The nanobody covers a patch of an HNH nuclease domain-containing protein made up of a helix, the loop that follows it, nearby strands and the edge of another helix. This surface mixes nonpolar side chains with charged groups and exposed backbone.

Target sequence: MKLSKTENLKFRQFLAYEYPVCQICGKAPSDDAHHVRYGCYGADKDDRKQIAVCRACHDWCHDHKHESIEKYEELADENWAEYEASL

Starting nanobody: QWQLVESGGGLVQAGGSLRLSCTASGFTVSDYAMGWYRQTAGNEREWVAFIRRRDRTIYADSVKGRFTISRDNAKNTVYLQMNSLKPEDTAVYYCATKPPGEDWPRMYWGQGTPVTVSS

All structures here are predictions, and every change in binding is computed from them rather than measured. Residues are numbered sequentially along each chain, without an antibody numbering scheme.

## A33V in CDR1

The binder's A33 rests against target P20, so what happens when A33V enlarges it? The edit is predicted to strengthen binding, and this mutant becomes the running best. Valine keeps P20 and also reaches target Y17, probably filling space between the two rings.

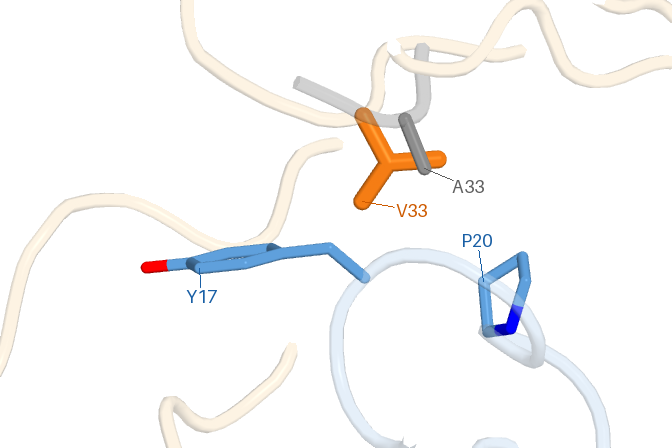
A33V beside target Y17 and P20, with the old side chain gray, the new one orange and target residues blue. Throughout, dashed lines are the polar contacts of just the one model drawn; the text counts only contacts that most of the models share.

## I58L in CDR2

Does I58L matter, when the isoleucine only grazes target P20? It is predicted to be neutral, and the running best stands. Leucine makes no lasting target contact, but there was apparently little to lose.

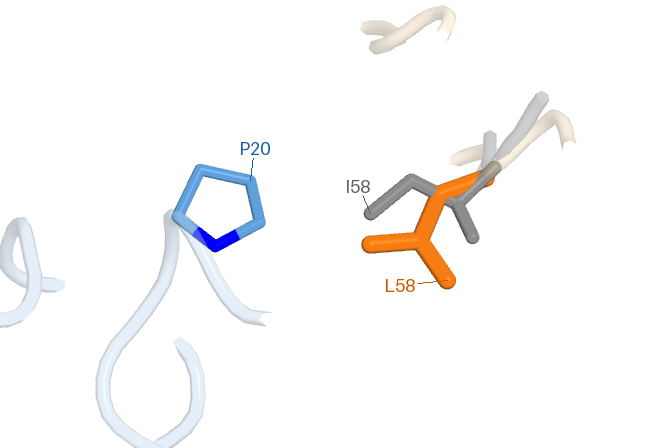
I58L near target P20.

## M107I in CDR3

The binder's M107 lies against target P20 and P29; how does M107I fare there? This mutant is expected to be a weaker binder and is set aside. Isoleucine holds only P29, and binder W109 loses its own contact with that proline. Methionine's longer, flexible chain seems better able to span both rings.

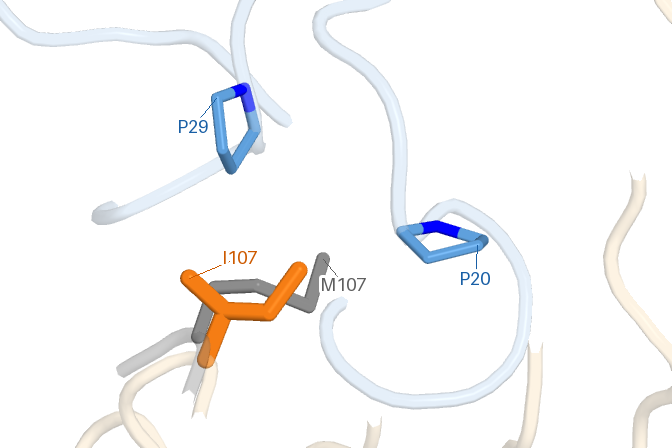
M107I with target P20 and P29.

## R56N in CDR2

What does R56N do, given that the arginine forms a salt bridge with target E18? It is predicted to weaken binding, so arginine stays. Short, uncharged asparagine loses touch with the target, and a hydrogen bond gained between binder Y37 and the target's K27 backbone apparently cannot compensate.

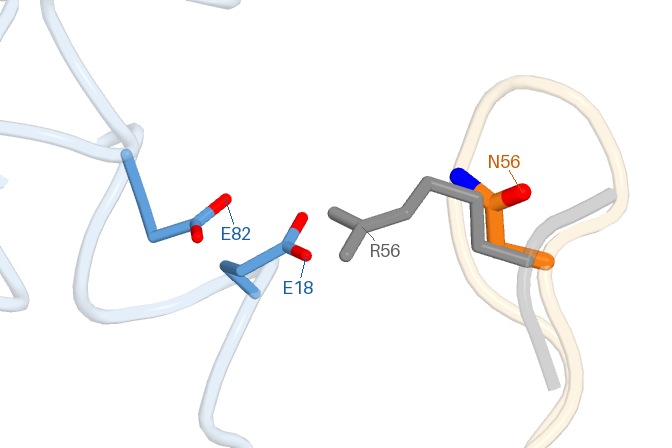
R56N with target E18 and E82.

## R52I in CDR2

Binder R52 lies along target E18, pairing with its charge and hydrogen-bonding to its backbone. What follows from R52I? The edit is predicted to be deleterious and is dropped. Isoleucine touches target E18 and P20, while binder R53 picks up a salt bridge to E18. The likely cost is the loss of polar bonding from position 52.

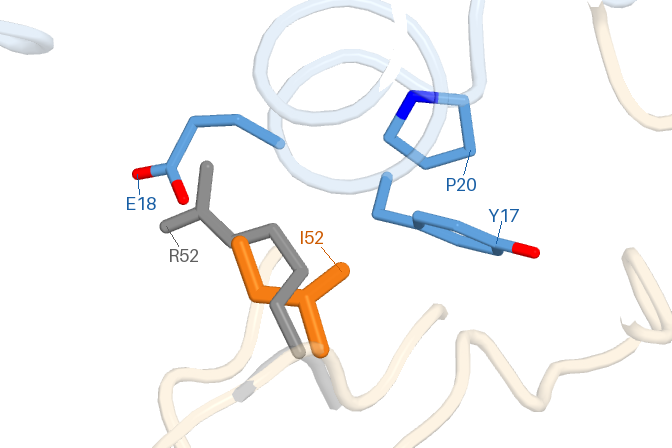
R52I with target Y17, E18 and P20.

## F50R+R52G+I58M in CDR2

The binder's F50 covers target P20 and V21, its R52 grips target E18, and its I58 brushes P20. What comes of F50R+R52G+I58M? The mutant is expected to be a far weaker binder and is discarded. It cannot be placed reliably on the target. Putting charge on a nonpolar patch and stripping away a partner of E18 could both contribute.

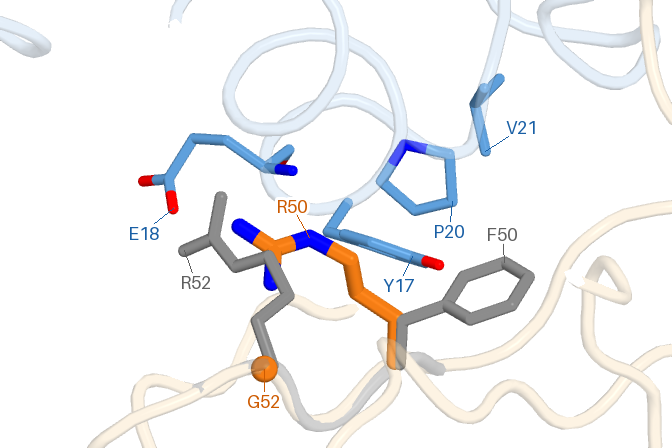
F50R+R52G laid onto the earlier design's pose, with target Y17, E18, P20 and V21.

## P105G in CDR3

How does the interface take P105G, where the proline sits against target A16 and Y17? The edit is predicted to weaken binding greatly, so proline remains. No trustworthy bound arrangement emerges. Glycine offers no side chain to the helix and may also loosen CDR3.

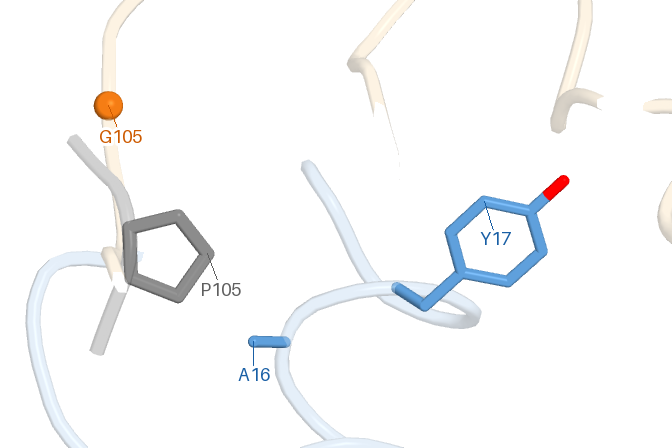
P105G beside target A16 and Y17.

## W104Y in CDR3

Binder W104 nestles among target R12, L15, A16, S30, D31, D32, A33 and A52, hydrogen-bonding to the S30 backbone. What does the smaller ring of W104Y bring? It is predicted to be beneficial and joins the running best. Tyrosine keeps all those neighbours except A52 and bonds to the S30 side chain. Binder K98 and Y37 gain hydrogen bonds to the backbones of target A16 and K27, respectively, though K98 leaves target P20. Tyrosine may suit this partly polar pocket while letting its neighbours settle.

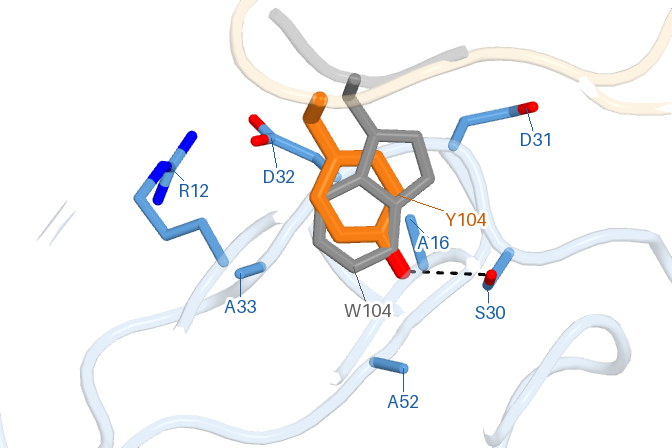
W104Y among target R12, A16, S30, D31, D32, A33 and A52.

## F50V in CDR2

What if F50V shrinks the side chain covering target P20 and V21? The mutant is expected to be a weaker binder and is not kept. Valine reaches only P20, and among several shifts elsewhere, binder Y32 loses target Y17. The broad ring probably covers this patch more fully.

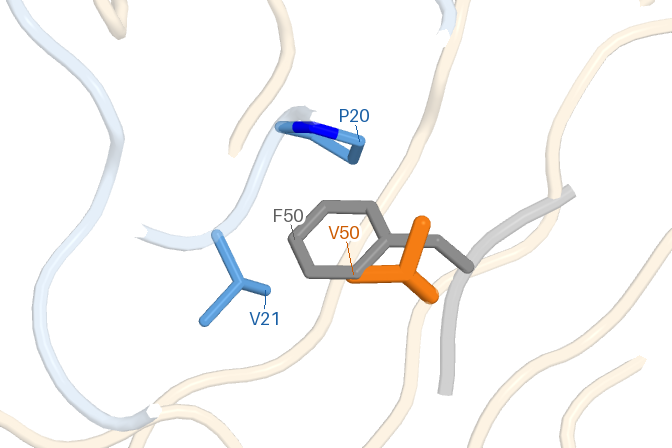
F50V with target P20 and V21.

## R53F in CDR2

Binder R53 has no persistent partner on the target, so what does R53F change? Predicted binding is about the same, and the running best is unchanged. Phenylalanine finds no stable partner either, which likely explains the indifference.

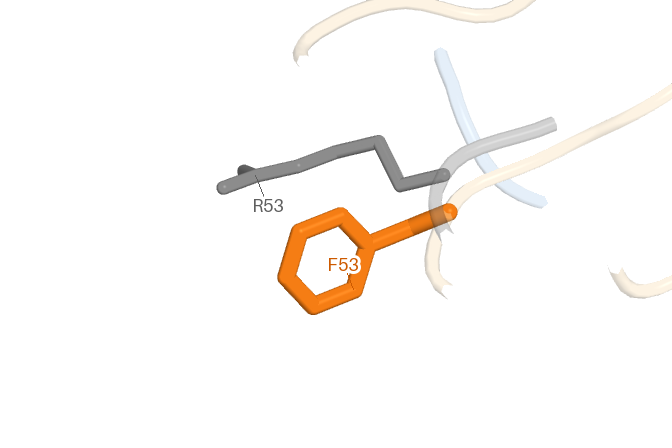
R53F, with no target residue close enough to draw.

## E102D in CDR3

The backbone of binder E102 hydrogen-bonds to target Q13; does the shorter acid of E102D make a difference? It is predicted to be neutral and is not adopted. Aspartate only skims Q13, suggesting that the bond contributes little.

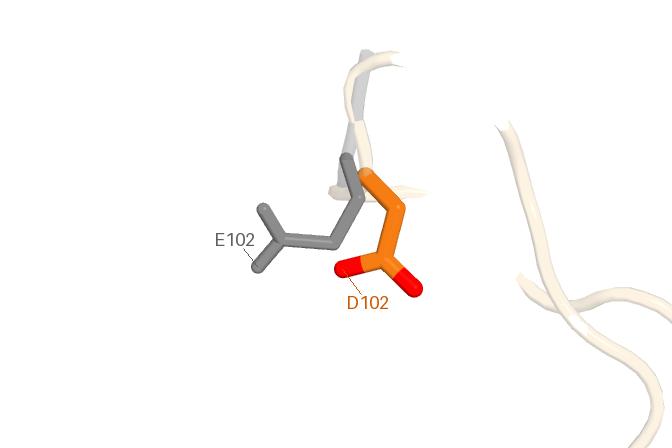
E102D, with no target residue near enough to show.

## K98S+P100R+Y104K in CDR3

Binder K98 bonds to target A16 and S30 and leans on target Y17, which binder P100 grazes. With binder Y104 filling the pocket beside S30, what does K98S+P100R+Y104K do? It is predicted to be strongly deleterious and is rejected. Its placement on the target is uncertain. Losing the pocket's ring and the lysine's hydrogen bonds is a plausible cause, but the edits cannot be separated.

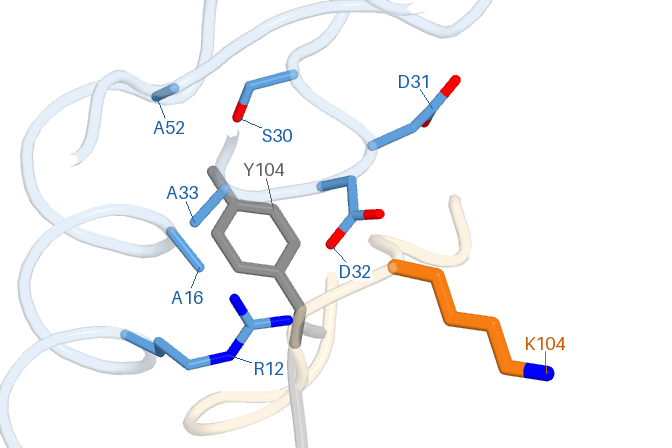
Y104K laid onto the earlier design's pose, among target R12, A16, S30, D31, D32, A33 and A52.

## R52T+R53F+P99E in CDR2 and CDR3

Binder R52 pairs with target E18, binder R53 lacks a steady partner, and binder P99 brushes target Y17. How does R52T+R53F+P99E fare? It is predicted to strengthen binding and becomes the running best.

Threonine hydrogen-bonds to E18 and touches target P20. Phenylalanine now lies against target F14, Y17 and E18, with a backbone-to-backbone bond to Y17, while the new glutamate remains peripheral. Binder R54 also reaches E18, and binder W47 shifts along the target loop. Since R53F alone was neutral, the smaller threonine may let the ring approach, though no mutant isolates that effect.

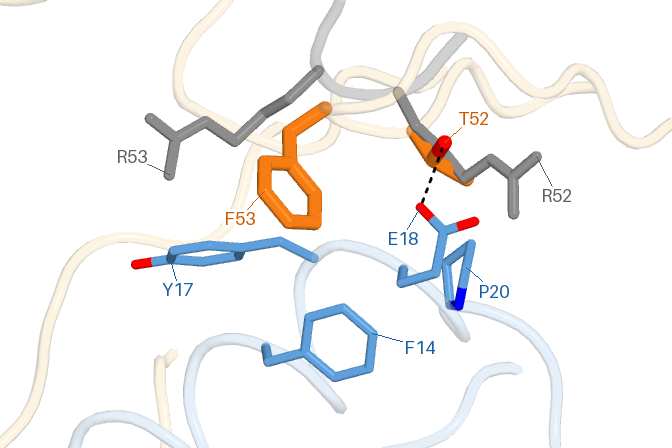
R52T+R53F with target F14, Y17, E18 and P20.

## Y32F+K98I+E102K in CDR1 and CDR3

Binder Y32 touches target Y17, binder K98 bonds to target S30, and binder E102 now skims target L9. What about Y32F+K98I+E102K? This mutant is expected to be a much weaker binder and is left behind. Positions 32 and 102 keep their contacts, but isoleucine trades the S30 bonds for nonpolar contact with target A16 and Y17, and binder F53 loses its backbone bond. Those missing bonds are likely contributors, although no single edit can be blamed.

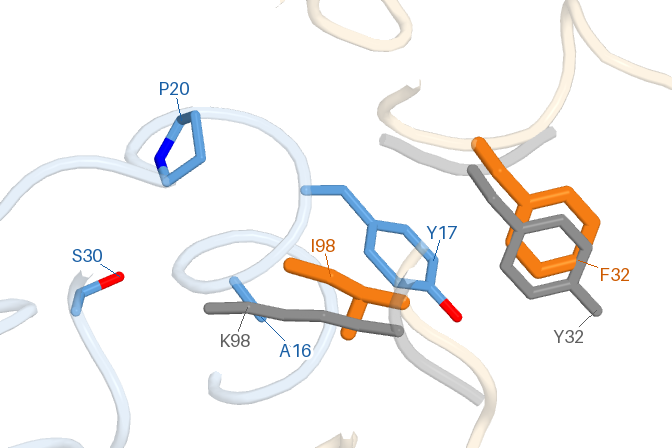
Y32F+K98I with target A16, Y17, P20 and S30.

## R56K in CDR2

What happens with R56K, now that the arginine engages both the charge and the backbone of target E18? Binding is predicted to be essentially unchanged, and arginine is retained. Lysine makes both interactions. Together with R56N, this suggests that a long, positive side chain is what counts.

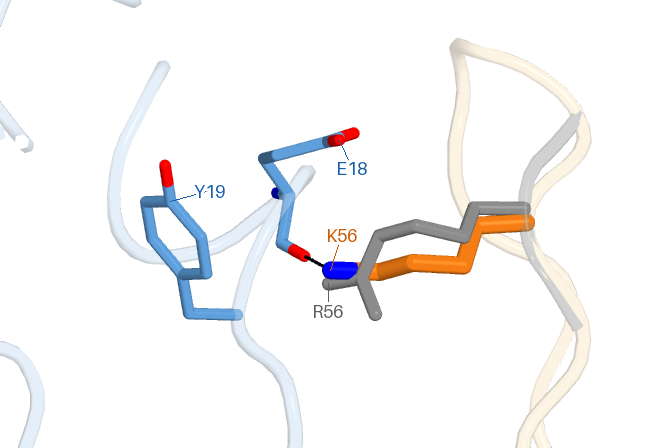
R56K beside target E18 and Y19.

## F50L in CDR2

How does F50L compare with the ring lying over target P20 and V21? It is predicted to weaken binding sharply, so phenylalanine stays. The complex cannot be modelled with confidence. A flat aromatic face may matter, but the contacts do not explain why leucine fares worse than valine did in an earlier design.

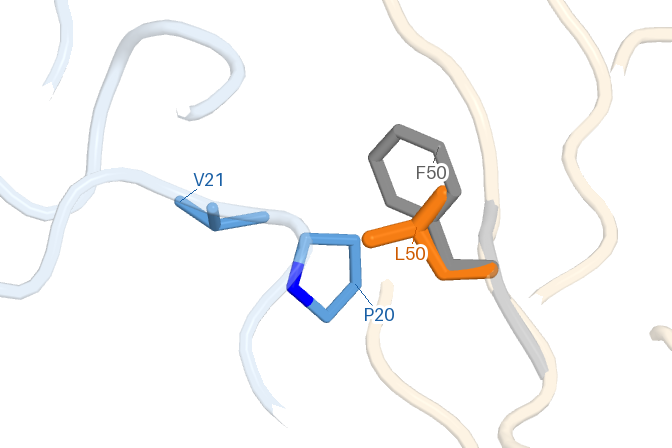
F50L laid onto the earlier design's pose, with target P20 and V21.

## R54D in CDR2

Binder R54 rests on target E18 and forms a salt bridge with target E82. What does reversing its charge with R54D do? The edit is predicted to be highly deleterious and is discarded. No dependable bound structure results; aspartate would presumably be repelled by both glutamates.

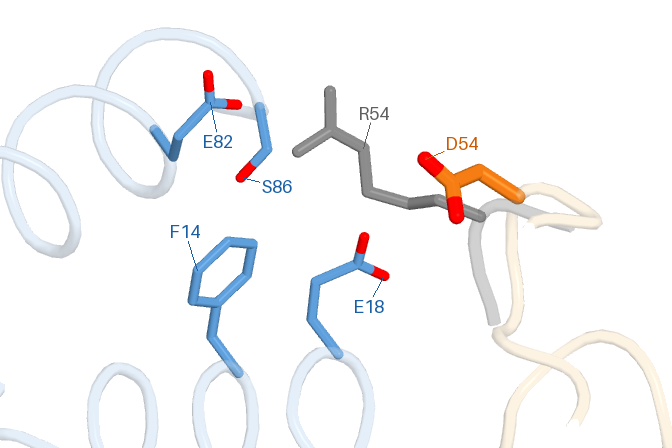
R54D laid onto the earlier design's pose, with target F14, E18, E82 and S86.

## P105E in CDR3

With binder P105 now against target Q13, A16 and Y17, what does P105E yield? The mutant is expected to be a far weaker binder and is not kept. Glutamate scarcely reaches A16. Binder P100 gains contact with Q13, but binder K98 and D103 each lose a hydrogen bond, and binder Y104 leaves A16. As with glycine, the loop probably misses proline's fit and rigidity.

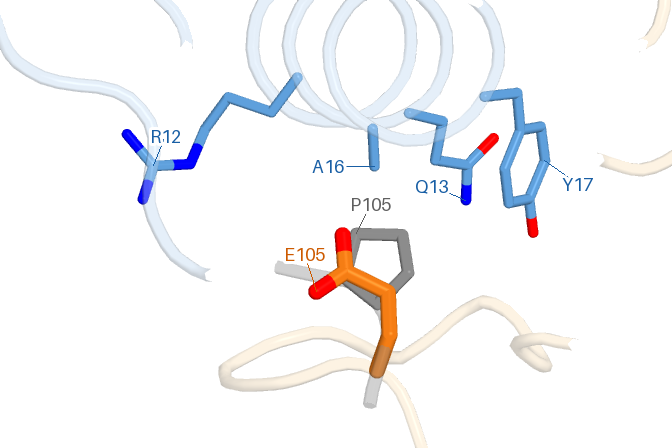
P105E with target R12, Q13, A16 and Y17.

## What the target wants

The overall best design carries A33V+R52T+R53F+P99E+W104Y. It has a confidently modelled interface and is expected to be a far stronger binder than the start.

Its sequence: QWQLVESGGGLVQAGGSLRLSCTASGFTVSDYVMGWYRQTAGNEREWVAFITFRDRTIYADSVKGRFTISRDNAKNTVYLQMNSLKPEDTAVYYCATKEPGEDYPRMYWGQGTPVTVSS

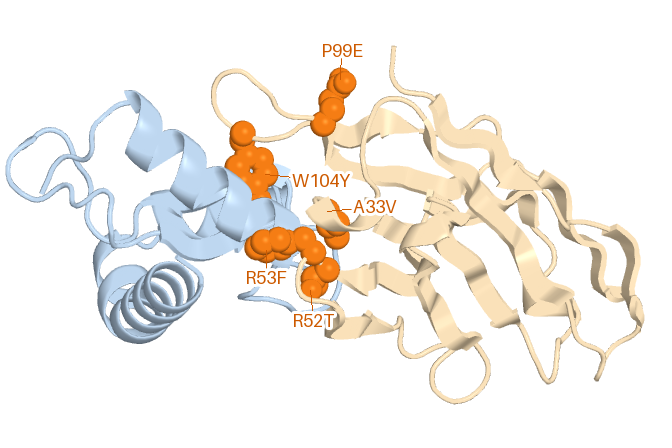
The final complex, with the target pale blue, the binder pale orange and side chains that differ from the start as orange spheres.

The predictions favor nonpolar cover for target Y17, P20 and V21, with valine at binder position 33 and phenylalanine at 50, and methionine over isoleucine at 107. Near target E18 and E82, they favor long, positive side chains at binder positions 54 and 56, and a hydrogen-bonding residue at 52, best seen as threonine alongside F53 and E99. In CDR3, they favor lysine at 98 for target S30, tyrosine in the pocket at 104 and proline at 105 against the helix.

Conservative edits at binder positions 58 and 102 appear tolerated. The predictions argue against an acid at 54, a short uncharged residue at 56, an aliphatic replacement at 50, and giving up the proline at 105.